The target is chloramphenicol phosphotransferase, a bacterial enzyme that inactivates chloramphenicol by phosphorylating it. The site combines helices and loops, with prolines and leucines set among charged side chains, and the binder is a helical minibinder of 65 residues.

Target sequence: MSAEFISAAPVVPSAYSDAAAPYAAPAAPERETSARGLIIFLNGTSSSGKTSIAQELLRILDDPFFHMPVDAFHAMRTGRELAPGDLPAVLRRTWMGYHRAVAGMAAAGNNVVVDHVLSEPWRLRDCLSLFRPMDVVLVGVHCPREELERRERDRGDRPLGLAARQLDQVHRHGVYDIECDTGRFTPAQCAQHLKEFLADRPLPTAFQRLWDVGPRG

Starting binder: MRRLSKESLREKFKKYVDYYKREYFPGGDEKYISFVKRQFEKQIDKIKTIQDLERFIIDYFFGNR

A model of the two together, with the target as the first chain:
Amino acid sequence: MSAEFISAAPVVPSAYSDAAAPYAAPAAPERETSARGLIIFLNGTSSSGKTSIAQELLRILDDPFFHMPVDAFHAMRTGRELAPGDLPAVLRRTWMGYHRAVAGMAAAGNNVVVDHVLSEPWRLRDCLSLFRPMDVVLVGVHCPREELERRERDRGDRPLGLAARQLDQVHRHGVYDIECDTGRFTPAQCAQHLKEFLADRPLPTAFQRLWDVGPRG
Amino acid sequence: MRRLSKESLREKFKKYVDYYKREYFPGGDEKYISFVKRQFEKQIDKIKTIQDLERFIIDYFFGNR
């Protein structure tokens, strides 16, 4: 059974000819010449300030952007109890689905701010396999080790050194288009620097460089 | 919105820890596991549902924050 039945063609009555239509009706299926969206990919640890930067970007960028945080995808999951052995597979599929949703948004021409934590090498490898290198601005969102450790001590709910270990893993690939330091700059300042960077992006992109040599892993 | 007793939460938490210790930490990172257990007890008053427990597990074992 073919899936073509579901979306074979839109039906547009001839009564909506150009003389009377104040809004554009959907045209024929999209052709391969449509512009692709930009992916601003924010990578950093929890508490590094990624969400705040994303919110500022949506406020100041001239074009519309979608904030797509990985946490929103985890929040969509069922509330039913999962056995301990099942949880890792569900998490992996959640991340994989998230990466594919981002790729689909960009392919449709939508600009996206990705808000992610690349704490395992396979996550970056999956993104490299899905995103066009020219579509991606890979942003390192840093928070100084002392500040992360201070936050851990102040909270008391995470091991001293967990943030440092995650910090080594999250940034281990070592290649970015641009980096932000939320220990030295506000989210608004980081977003403004990113906006200025977008006006004249250097080549090769970080994704091009990572694609050529592969992510460290 | 299913709230669980602290006793039920401790039982379920133990099952997660025992499974992940065996499957993901062979050779025994006992110091880290002990730390996670202490953190669970410190935070148990904030853990009311299975979803809260899963969030705790994800934070400490899968780095999803």

Every structure and binding outcome here comes from computation, not measurement. Each round is compared with the parent sequence, the best design up to that point.

Round one brings K15R+Y16F+E54M. The predicted outcome is a gain of affinity. On binder helix 3, Glu54 hydrogen-bonds to the backbone of target Leu82, whereas Met54 lies against target Glu81, Leu82 and Leu87. On binder helix 1, Phe16 gives up a hydrogen bond but stays on target Pro84, and Arg15 finds no steady partner. A nonpolar side chain beside two leucines plausibly helps, although no edit is tested alone. All three carry forward.

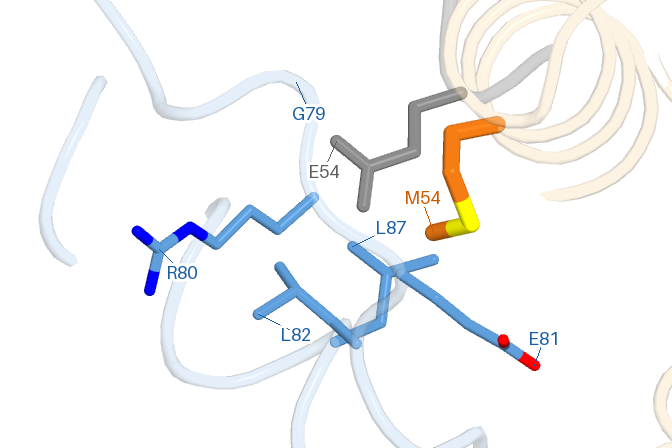
E54M is shown by target Glu81, Leu82 and Leu87, with the old side chain gray, the new one orange and target residues blue. Here and below, any dashes link polar atoms that lie close in one sampled model; some don't hold up in repeat predictions, and the text doesn't count them.

If the binder undergoes Y19D+F62I+N64T in round two, its complex is predicted to form far less readily. In the parent sequence, Tyr19 covers target Pro84 and Gly85, Phe62 meets target Pro88 and Leu91, and Asn64 only grazes the target. The variant cannot be placed reliably, so blaming the two lost rings is an inference. The edits are dropped.

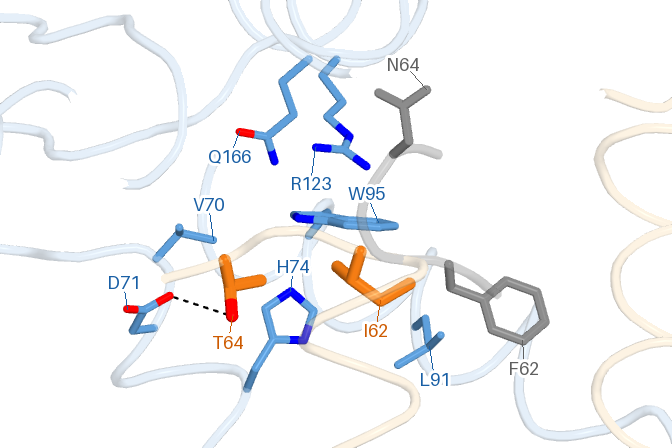
F62I+N64T is shown with target His74, Leu91, Trp95 and Gln166.

For round three's Y19M+I58L+D59G variant, the computed strength of binding shrinks sharply. The edits disturb binder Tyr19 again, along with Ile58 on target Leu87 and Leu91, and Asp59 on target Pro159. Glycine may also weaken helix 3, but no dependable structure emerges to distinguish these causes. The parent sequence stands.

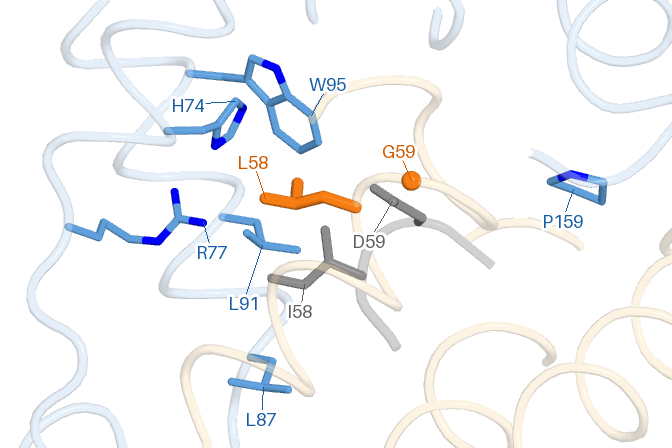
I58L+D59G appears with target Leu87, Leu91 and Pro159.

After F25Y in round four, the binder is expected to hold the target about as tightly as the parent sequence does. Neither ring at this binder loop position makes a lasting contact, so the added hydroxyl presumably has little to offer. New contacts elsewhere, including binder Phe35 on target Leu160, bring no clear benefit. Phe25 stays.

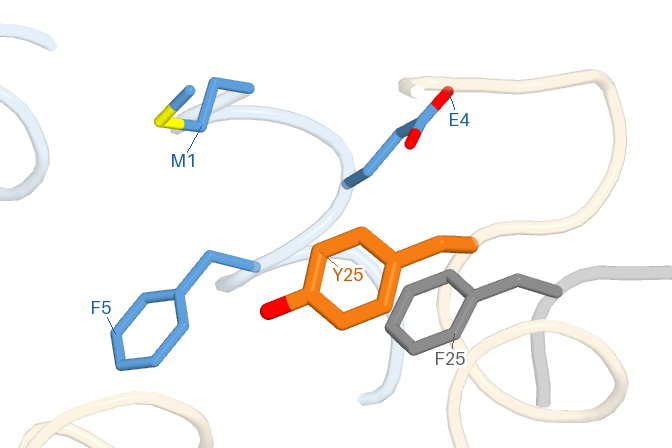
F25Y is drawn with target Met1, Glu4 and Phe5.

Round five brings K12Y+Y24R+Q51E. The predicted outcome is a large loss of affinity. In the parent sequence, Lys12 forms a salt bridge with target Glu81, Tyr24 rests on target Pro88, and Gln51 touches target Gly79. Removing a positive charge and adding a negative one near that glutamate could be costly, though the variant's placement is too uncertain to tell. Nothing is kept.

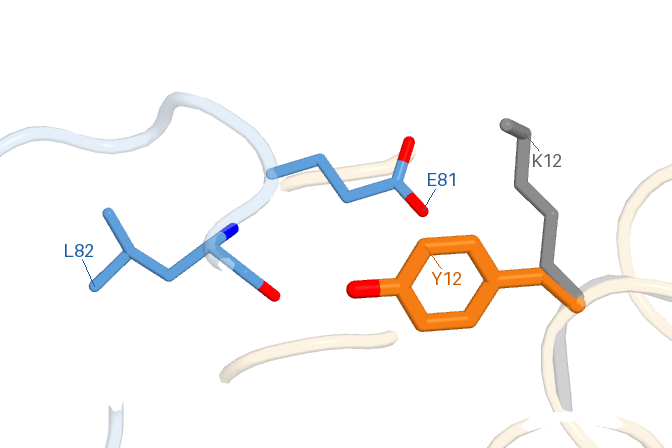
K12Y is laid onto the parent sequence's pose beside target Glu81 and Leu82.

With F16S+Q39N+R65K in round six, the complex is expected to form much less readily. No trustworthy arrangement is found. Serine is probably too small to replace binder Phe16 against target Pro84. Binder Gln39 has only a glancing contact and Arg65 bonds to target Arg123 through its backbone, making them less obvious suspects, but neither is cleared. The parent sequence remains.

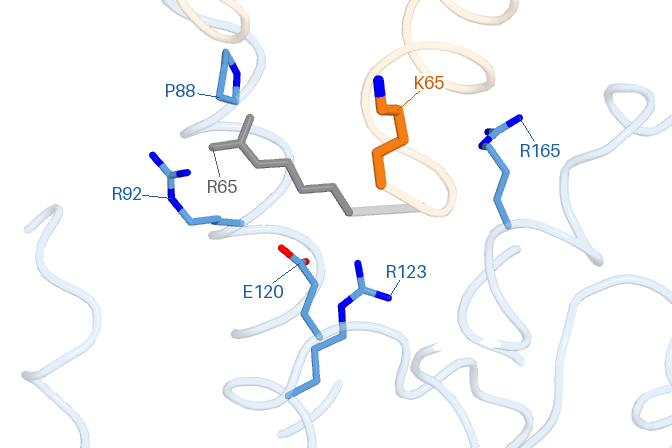
R65K is overlaid on the parent sequence's pose near target Arg92, Glu120 and Arg123.

For the Y32F variant of round seven, the modelled strength of binding persists. On binder helix 2, either ring leans on target Arg165, suggesting that the hydroxyl is dispensable. The edit is not adopted in this round.

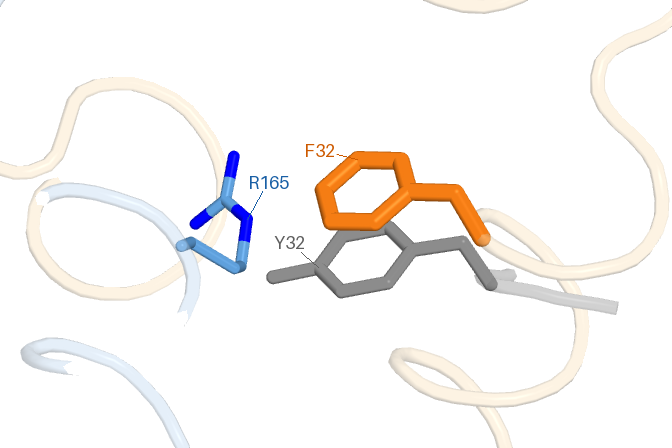
Y32F is shown beside target Arg165.

After Y32F+F35S+Y60M in round eight, the binder is predicted to grip the target more tightly than the parent sequence does. Binder Phe32 now reaches target Pro159 as well as Arg165. Where binder Phe35 merely brushed target Leu160, Ser35 hydrogen-bonds to that residue's backbone and touches Pro159. Binder Met60 keeps the contact with target Pro159 and adds Arg158.

Binder Val36 also joins in at Pro159, while Asp59 leaves it and Tyr24 slips off target Pro88. Smaller side chains may let the binder settle closer around the Pro159 loop. Since Y32F alone is neutral, the gain seems to need at least one of the other edits. All three carry forward.

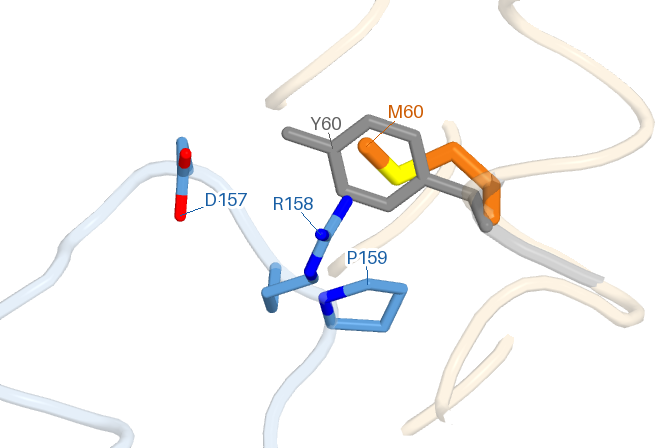
Y60M appears by target Asp157, Arg158 and Pro159, with the old binder laid onto the new pose.

Round nine brings F32W+Q39R+R65Q. The predicted outcome is a steep loss of affinity. Binder Trp32 retains target Arg165 but loses Pro159, as does binder Ser35. Arg39 gives up the glutamine's hydrogen bond to the backbone of target Gly156 and its contact with Asp157. Binder Gln65 keeps target Asp71 but not His74 or Trp95. Extra bulk on helix 2 may spoil the fit, though the tail could matter too. All three are discarded.

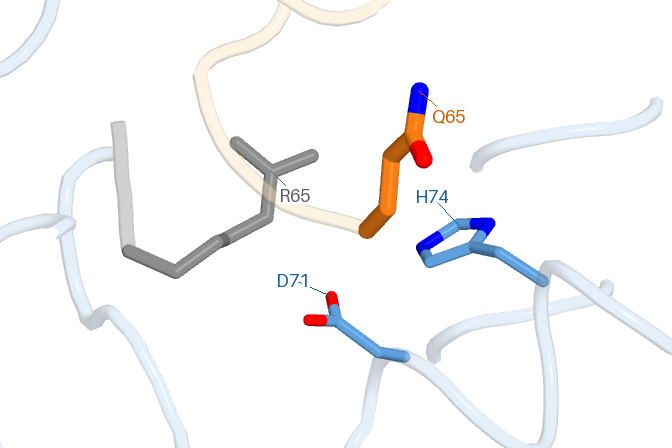
R65Q appears by target Asp71 and His74, with the old binder placed on the new pose.

If the binder takes Y20T+G63R+R65I in round ten, the modelled complex forms far less readily. Binder Thr20 loses both the packing and the backbone hydrogen bond that tyrosine makes with target Pro84. Binder Arg63 gains a salt bridge to target Asp71 but sits near the like charges of Arg155 and Arg158. Binder Ile65 trades contacts with target Asp71, His74 and Trp95 for backbone bonds to Ser119 and Arg123. The new bonds apparently fail to offset the costs, and the parent sequence stands.

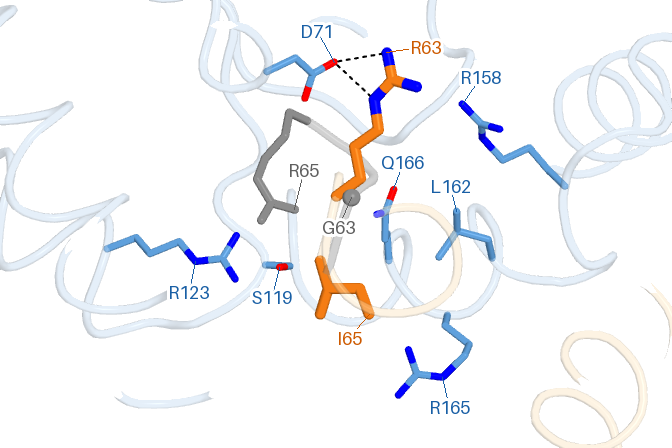
G63R+R65I is shown among target Asp71, Ser119, Arg123 and Arg158, with the old binder laid onto the new pose.

For round eleven's F16Y variant, predicted binding strength holds steady. The restored hydroxyl again bonds to the backbone of target Leu82, and the ring stays on Pro84. A hydrogen bond can cost as much in lost hydration as it returns. This also hints that Y16F is not what drives the gain in round one. Phe16 is retained.

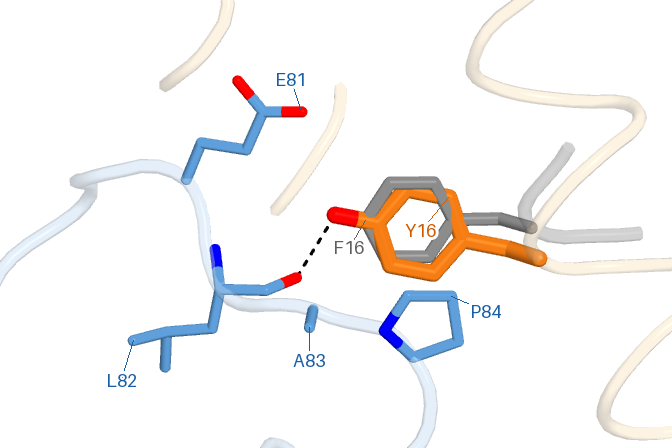
F16Y is drawn alongside target residues Glu81 to Pro84.

After K42S+I50K+R65Q in round twelve, the binder is expected to hold on far more loosely than the parent sequence does. Beforehand, binder Lys42 skims target Gly156, Ile50 lies against target Glu81, and Arg65 spans target Asp71, His74 and Trp95. Lys50 might seem a natural partner for the glutamate, but the variant has no reliable placement, and the cause stays unresolved. The edits are dropped.

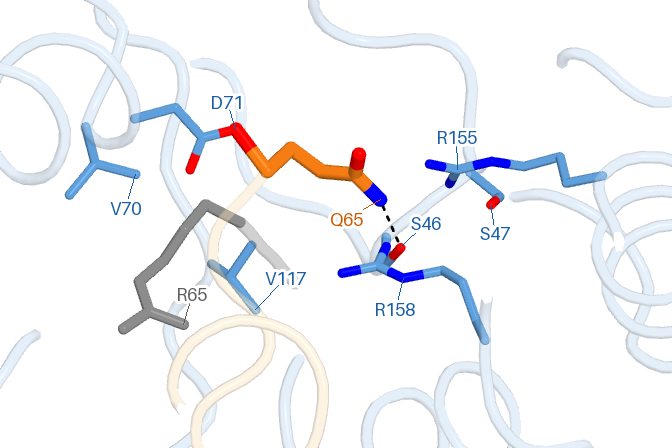
R65Q is shown among target Ser46, Asp71, Arg155 and Arg158.

With V36F+M54R+G63Q in round thirteen, the complex is predicted to form much less readily. Its geometry is uncertain, but each edit carries a risk. Binder Phe36 may crowd target Pro159, Arg54 brings charge toward target Leu87, and Gln63 removes a flexible glycine from the binder's tail. None carries forward.

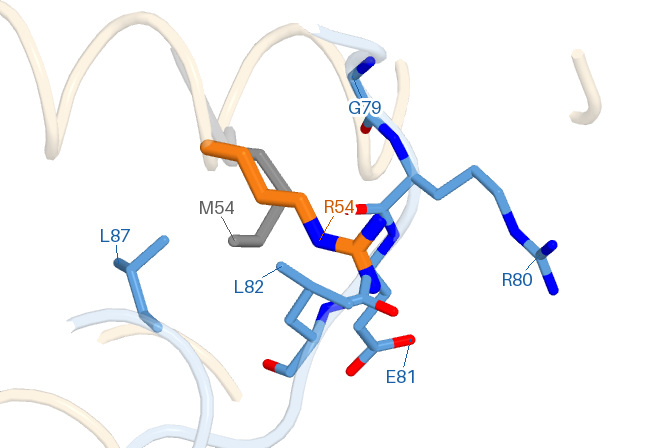
M54R is laid onto the parent sequence's pose near target Glu81, Leu82 and Leu87.

For the Y24F variant in round fourteen, computed binding strength is essentially unchanged. Either ring on binder helix 1 scarcely reaches target Pro88, leaving the hydroxyl little apparent role. A salt bridge from binder Asp29 to target Arg165 disappears without clear cost. Tyr24 stays.

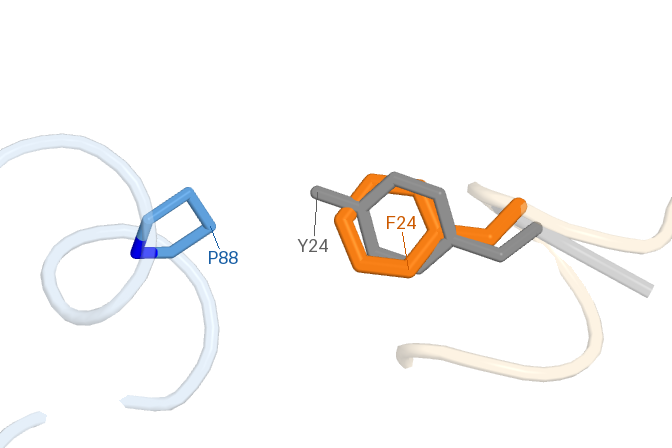
Y24F is shown next to target Pro88.

After N64S in round fifteen, the modelled binder holds the target more tightly than the parent sequence does. In the binder's tail, Asn64 only brushes target Val117 and Gln166. Ser64 hydrogen-bonds to target Asp71, while its backbone bonds to target Lys50. Farther away, binder Phe32 adds target Gly161 and Leu162. This single edit earns the credit, perhaps because the shorter side chain lets the tail seat among polar partners. It is kept.

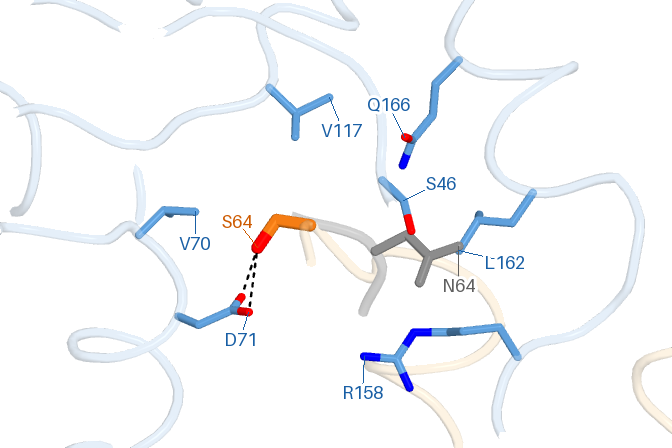
N64S appears with target Asp71, Val117 and Gln166.

Round sixteen brings M54L+R55M+D59R. The predicted outcome is a gain of affinity. On binder helix 3, Leu54 meets target Gly79 and Leu82 in place of Glu81 and Leu87. Binder Met55 settles on target His74 and Ala75, where arginine had no stable contact. Binder Arg59 touches target Arg158 as the aspartate did, but now pairs like charges. Added nonpolar packing may outweigh that repulsion, though the contributions cannot be separated. All three are kept.

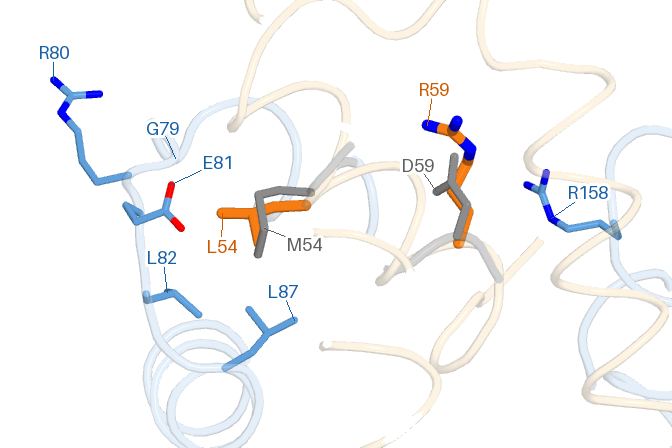
M54L+D59R is shown with target Gly79, Glu81, Leu82, Leu87 and Arg158.

The design from round sixteen is the best overall, with predicted binding far better than that of the start. It carries K15R+Y16F+Y32F+F35S+E54L+R55M+D59R+Y60M+N64S.

Final binder: MRRLSKESLREKFKRFVDYYKREYFPGGDEKFISSVKRQFEKQIDKIKTIQDLLMFIIRMFFGSR

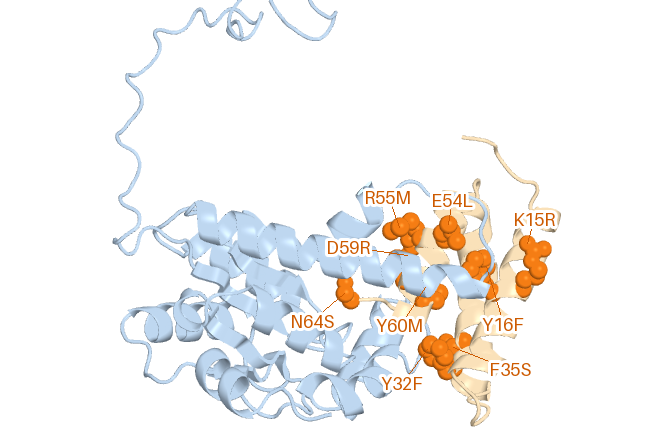
The whole final complex shows the target in pale blue, the binder in pale orange and side chains that differ from the start as orange spheres.

The predictions favor a binder that engages three parts of this target. Along target Gly79 to Leu91, they favor aromatic rings at binder positions 16, 19, 20 and 62, with either phenylalanine or tyrosine at 16. The best design also has nonpolar side chains at 54, 55 and 58, extending the packing to target His74, and keeps binder Lys12 opposite target Glu81.

Around target Pro159, they favor a close fit from binder Phe32, Ser35, Val36 and Met60, with Gln39 bonding to the target's backbone. Near target Lys50 and Asp71, they favor a binder tail of flexible Gly63, small polar Ser64 and long Arg65.

The predictions disfavor combinations that strip the rings facing target Pro84, enlarge the residues around target Pro159, or put arginine at binder position 54 or 63, while adding or removing a ring hydroxyl alone makes little difference. Only the benefit of Ser64 is isolated by a single edit, so the other preferences remain inferences from edits made together.